# Minibinder design against an alphaproteobacterial ABM domain protein

The target is an ABM domain-containing protein from Alphaproteobacteria, and the sequence used may represent a single domain of it.

Target sequence: MLDELKVKLKKMEIKMPVLMVRGDVEDFDRWREVFDENAGARTAHGCQRVRRFRSTENPNHLLILFDWDTEENAKAFSASPQLARTQAKAGILPGRETAFFEEF

The site runs along the target's N-terminal helix, where Leu2, Leu5, Leu9 and Met12 lie among charged side chains. It continues through the loop carrying Ile14 and Met16 to the area around Asp69. The binder is a helical protein of 94 residues that meets this surface mainly with helices 1, 2 and 5.

Starting binder: SMIRELIKAAKKSFPSKEERRELMREVLEVVAEVMGMDVEDIENMSPEEKRKQLRRFRRKAARRYREDPRLAMMLYNLAQIALDKELLAELEED

Predicted starting complex, target first:
């Protein structure tokens, strides 16, 4: 039953929007703690997966890929006052870059 | 929206009405199993009752398939299609 459905769903190959965020943080350990605390809020707003990368040349330079259910939900969460407070607590420096991608 | 993308993908991947009907039947069977209900009872619910049960299904599916959040999300959106007469008609239409 579910196994047959999984095969069909795999054929459909629904692609989820990926929000890329790249930037610098004041303190990696502080950022990590706050980021992990915010996982529930991300999931509740439609985030499906997070992949996190740390620059080998600058350990406070991060690349994060967020898989979202919809681009609309990603944008709504990104504009939320809750996220703004979380970002301030996390110590994210100015000049971060964001963009949407499609996995292929 | 995810629902609209799923309808497009289903028509592309399953060109016959029969295949799309079978897809929706399989979705309903999973919903019924997760909810502990019969498929016929789910199909015969009022729109208000369907909305209530879909909210419950979302939570239960997220827990039951927690190792695969994408599967849980797809099932929830497909369940919304299967239980909405207009969306279901659109999906099954050529």

All structures and binding outcomes here come from computational prediction, with no experimental measurement behind them. Substitutions are always in the binder. Each design is built on and compared with the reference, the best design up to that point, beginning with the starting binder.

## 1. A9P/A10M

In binder helix 1, Ala9 rests against target Met12 and Ile14, while Ala10 only grazes Met12. The pair is predicted to be deleterious, and the reference is kept. No reliable binding pose emerges, so new contacts cannot be assigned. Proline lacks the amide hydrogen that a helix needs and may distort this one, though its effect cannot be separated from that of Met10.

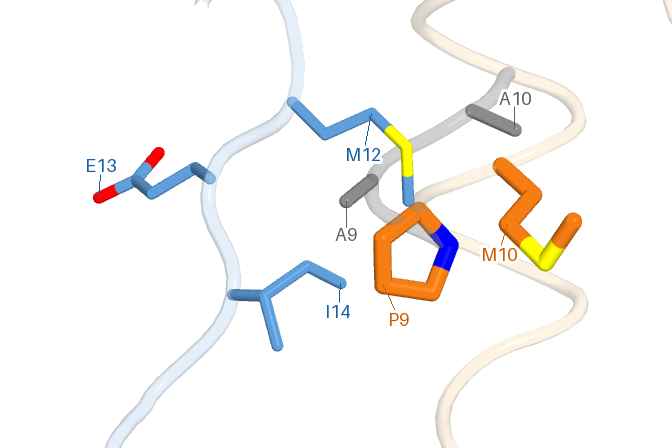
A9P/A10M near target Met12, Glu13 and Ile14, with old side chains in gray, new ones in orange and target residues in blue. Dashes in these pictures mark polar contacts in a single prediction; a bond that most other predictions lack is treated as absent in the text.

## 2. R70S/L78V

Both positions lie in binder helix 5, where Arg70 forms a salt bridge with target Glu103 and Leu78 contacts target Leu9. The change is predicted to be neutral and is not retained. Ser70 just brushes target Glu13, and Val78 hardly reaches target Leu9 and Met12. Binder Ala10 and Leu23 now pack against Met12, which may offset the losses.

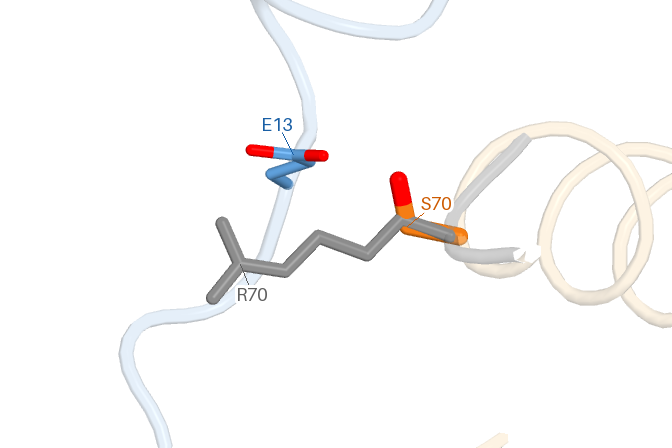
R70S beside target Glu13, with the old binder superposed on the new pose.

## 3. A9V/F14Y

Binder Ala9 touches target Met12 and Ile14, and Phe14, in the loop after helix 1, lies against target Lys8, Lys11 and Met12. The result is level with the reference by the score, so neither substitution is kept. Both new residues keep the same partners, and Tyr14 adds a hydrogen bond to the Lys8 backbone. Binder Arg70 gains one to the Met12 backbone, but binder Ser13 loses its bond to Lys11, suggesting an even trade.

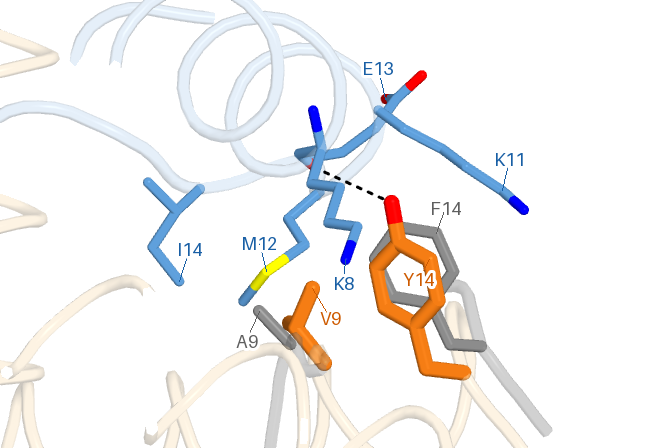
F14Y and A9V with target Lys8, Lys11, Met12, Glu13 and Ile14.

## 4. E26D/M74I

Glu26, in binder helix 2, forms a salt bridge with target Lys8 but sits near the like charge of target Glu4. Met74, in binder helix 5, packs against target Leu9 and Ile14. Together the substitutions are predicted to stabilize the complex, and this design becomes the reference.

Asp26 keeps both charge interactions and packs against target Leu5 instead of Lys8, while Ile74 keeps methionine's partners. Elsewhere, binder Glu33 reaches target Met1 and several hydrophobic contacts disappear. The less flexible isoleucine may suit the nonpolar patch, but neither substitution can be credited alone.

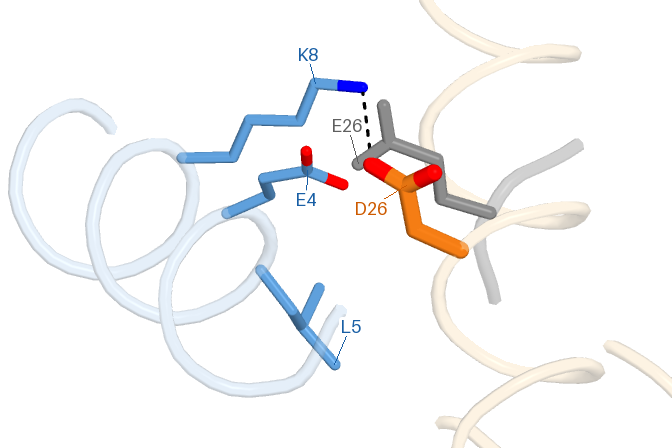
E26D with target Glu4, Leu5 and Lys8.

## 5. D26M

Binder Asp26 pairs with target Lys8, touches Leu5 and lies close to Glu4. Methionine here is predicted to be neutral, and Asp26 stays. Met26 spreads across target Met1, Glu4, Leu5 and Lys8, while binder Val30 and Glu33 lose touch with Met1. Added packing and relief from repulsion probably balance the lost salt bridge.

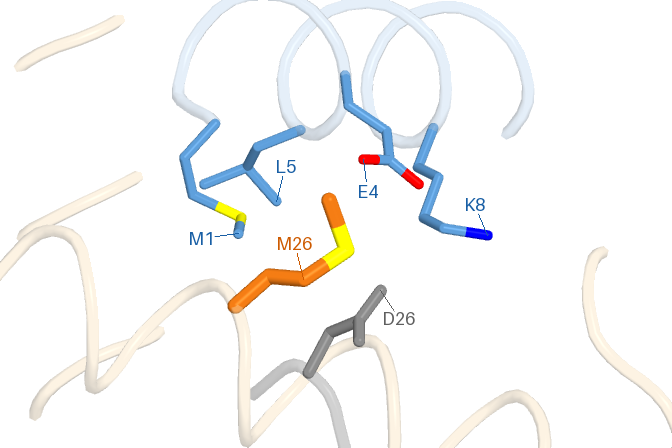
D26M with target Met1, Glu4, Leu5 and Lys8.

## 6. S13T/D26E

Ser13, at the end of binder helix 1, hydrogen-bonds to the backbone of target Lys11 and touches Lys11 and Met12. Binder Asp26 bridges to target Lys8. Predicted stability is essentially unchanged, and the reference stands.

Thr13 keeps the packing without the hydrogen bond, and Glu26 keeps the salt bridge. That glutamate returns at no apparent cost hints that M74I matters more in design 4, although S13T clouds the comparison.

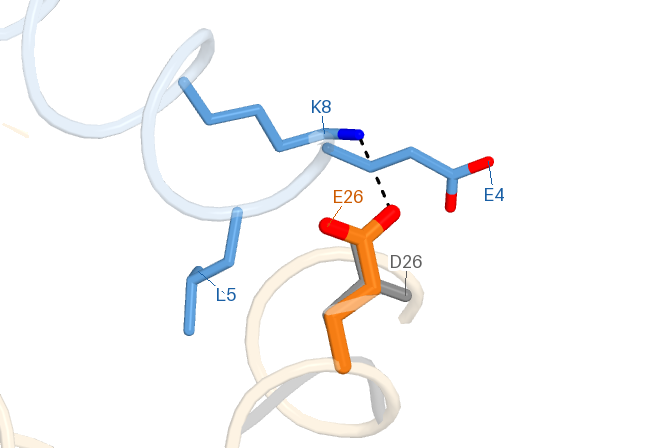
D26E with target Glu4, Leu5 and Lys8, the old binder overlaid on the new pose.

## 7. D26L

Leucine replaces binder Asp26, which sits against target Leu5 between Glu4 and Lys8. The score does not separate this design from the reference, which is retained. Leu26 packs against all of these residues, but binder Glu22 now approaches the like-charged Glu4. Nonpolar contact again seems to serve about as well as the ion pair.

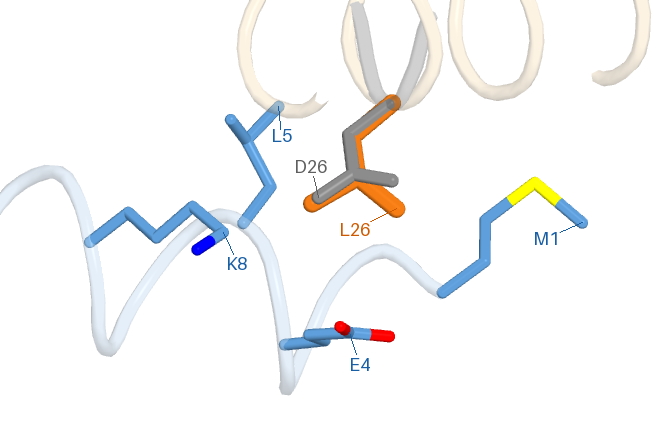
D26L with target Met1, Glu4, Leu5 and Lys8.

## 8. M73I

In the current reference, Met73 of binder helix 5 touches target Met16 and Gln48. Isoleucine is predicted to be strongly beneficial and is carried forward. Ile73 keeps those contacts and adds Arg49, Gln48's neighbor on a target strand. Its compact side chain, branched at the β-carbon, probably fits more snugly between the loop and the strand.

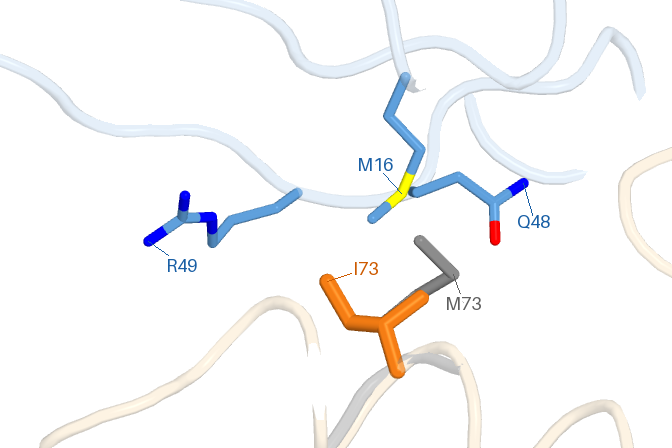
M73I with target Met16, Gln48 and Arg49, the old binder superposed on the new pose.

## 9. D26M

With Ile73 in place, methionine again replaces binder Asp26, the neighbor of target Glu4, Leu5 and Lys8. The predicted effect is neutral, leaving the reference as it is. Met26 covers these residues and target Met1, while binder Val30 loses contact with Leu5. The same exchange of charge pairing for packing appears to apply.

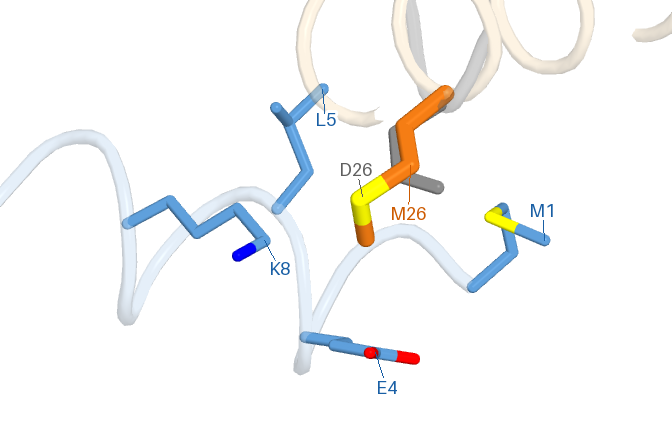
D26M in the Ile73 background, with target Met1, Glu4, Leu5 and Lys8.

## 10. M2I

Met2, at the start of binder helix 1, reaches target Met16, Gln48 and Asp69. The substitution is predicted to destabilize the complex severely and is discarded. Ile2 touches only Met16. Methionine's long, flexible chain likely spans a distance that the shorter, branched one cannot.

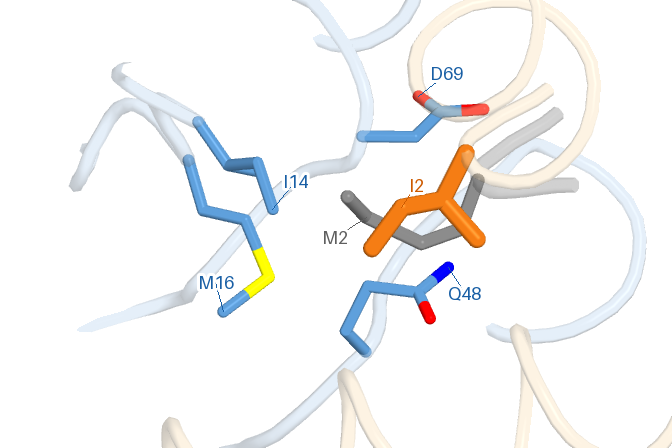
M2I with target Ile14, Met16, Gln48 and Asp69.

## 11. I73F

Binder Ile73 is seated against target Met16, Gln48 and Arg49. Phenylalanine is far inferior by the score, so isoleucine remains. Phe73 retains Met16 and Gln48 but loses Arg49. A broad, flat ring probably matches this spot poorly despite its greater hydrophobic surface.

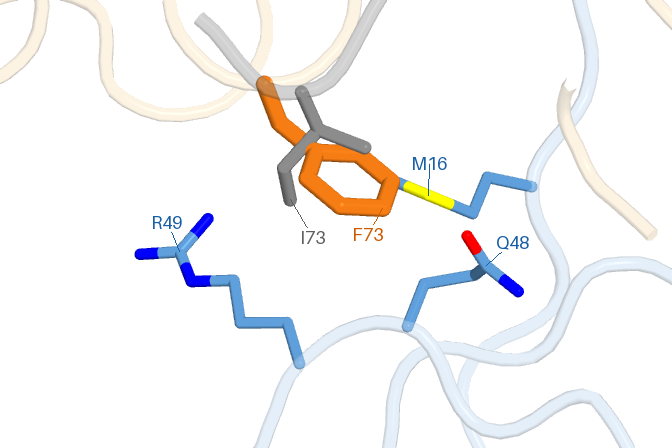
I73F with target Met16, Gln48 and Arg49.

## 12. D26M/E29R

In binder helix 2, Asp26 pairs with target Lys8, and Glu29 lies against target Met1. The combination is predicted to be neutral and is not adopted. Met26 packs against target Glu4, Leu5 and Lys8, and Arg29 still touches Met1. Since D26M alone is neutral, the sign of the charge at position 29 seems to matter little.

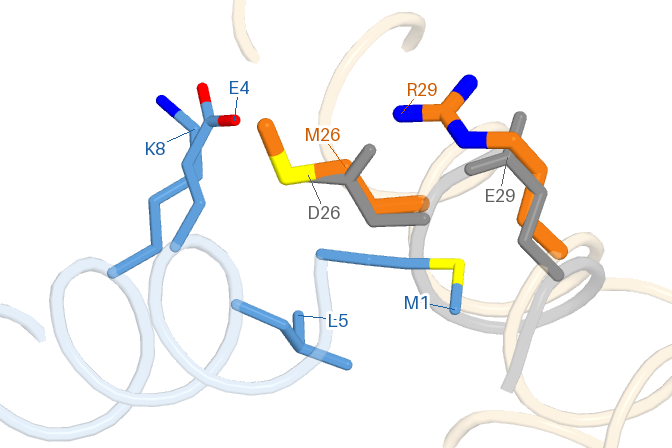
D26M/E29R with target Met1, Glu4, Leu5 and Lys8.

## 13. L23W

Leu23, in binder helix 2, contacts target Lys8. Tryptophan is predicted to be deleterious, and the reference is unchanged. Trp23 reaches target Leu5, Lys8, Leu9 and Met12, and binder Leu75 gains contact with Leu5. However, binder Asp26 and Val27 lose Leu5, and binder Phe14 loses target Lys11. The bulky ring may gain its contacts by displacing those of its neighbors.

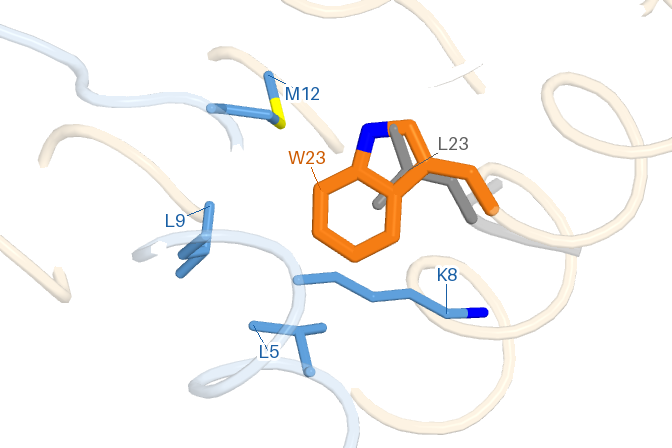
L23W with target Leu5, Lys8, Leu9 and Met12.

## 14. I73L

Binder Ile73, which touches target Met16, Gln48 and Arg49, is exchanged for its isomer. A large destabilization of the complex is predicted, and Ile73 stays. Like methionine and phenylalanine, leucine contacts Met16 and Gln48 but misses Arg49. Because leucine matches isoleucine in size, the position of the branch is the likely distinction.

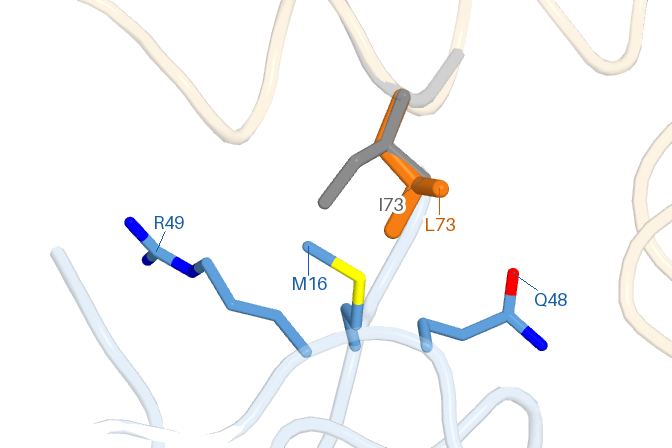
I73L with target Met16, Gln48 and Arg49.

## 15. E5R

Glu5, in binder helix 1, lies against target Thr70. By the score, arginine is much inferior, and it is dropped. Arg5 hydrogen-bonds to the backbone of target Lys15 and Asp69. Meanwhile, binder Ser1 loses its backbone hydrogen bond to Asp69, binder Met2 loses target Gln48, and binder Ile73 loses target Arg49. Accommodating the long side chain seems to unseat this end of the interface.

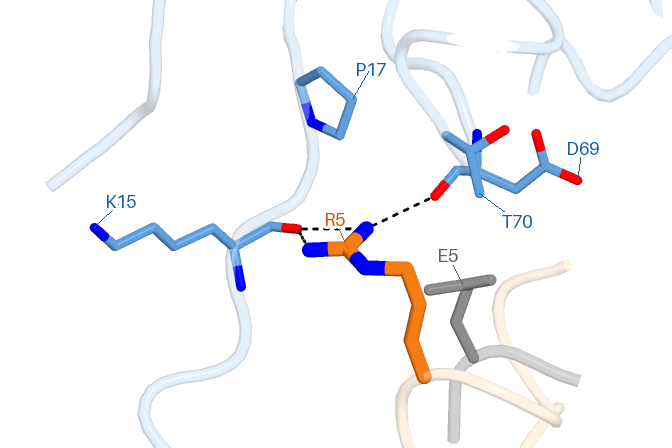
E5R with target Lys15, Pro17, Asp69 and Thr70.

## 16. E5V

Valine replaces binder Glu5, the residue touching target Thr70. This substitution is predicted to be beneficial and enters the reference. Val5 packs against target Asp69, and the surrounding contacts persist. A small, uncharged side chain plausibly avoids both placing an acid near Asp69 and the disruption seen with arginine.

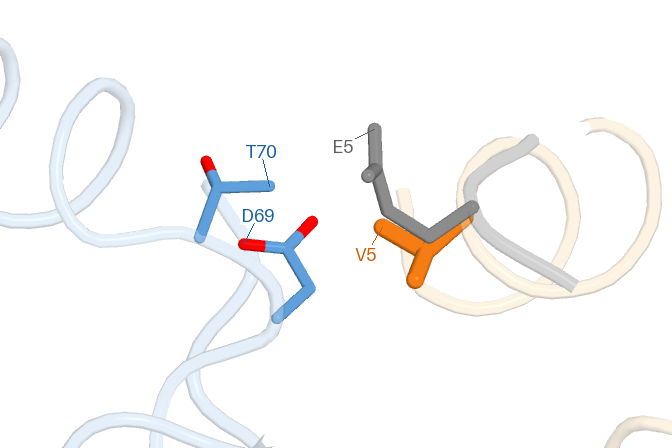
E5V with target Asp69 and Thr70.

## The final design

Design 16 is the best overall and carries E5V/E26D/M73I/M74I. It is far superior to the starting binder by the score, and its interface is predicted with confidence.

Final binder: SMIRVLIKAAKKSFPSKEERRELMRDVLEVVAEVMGMDVEDIENMSPEEKRKQLRRFRRKAARRYREDPRLAIILYNLAQIALDKELLAELEED

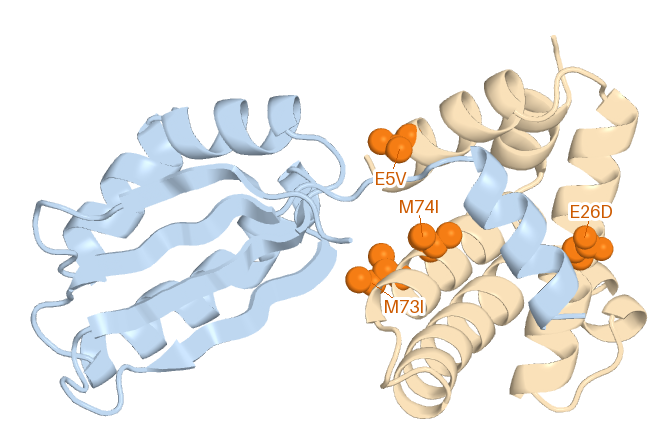
The final complex, with the target in pale blue, the binder in pale orange and side chains that differ from the start as orange spheres.

## What this target wants from a binder

The predictions are most sensitive to fit around target Met16, Gln48, Arg49 and Asp69. There they favor isoleucine at binder position 73, a long, flexible methionine at 2 and a small, uncharged valine at 5. Binder Ile74 covers target Leu9, Ile14 and Met16, although its benefit is seen only together with E26D.

Along the target's N-terminal helix, binder Phe14, Leu23, Val27 and Val30 supply hydrophobic packing. The predictions are more tolerant at binder position 26, which accepts Asp, Glu, Met or Leu, and at 29, which takes either charge.

They disfavor Leu, Phe or Met at binder position 73, Ile at 2, Arg at 5, Trp at 23 and the A9P/A10M pair. Overall, they favor side chains that fit without disturbing their neighbors over larger ones that add contacts at their neighbors' expense.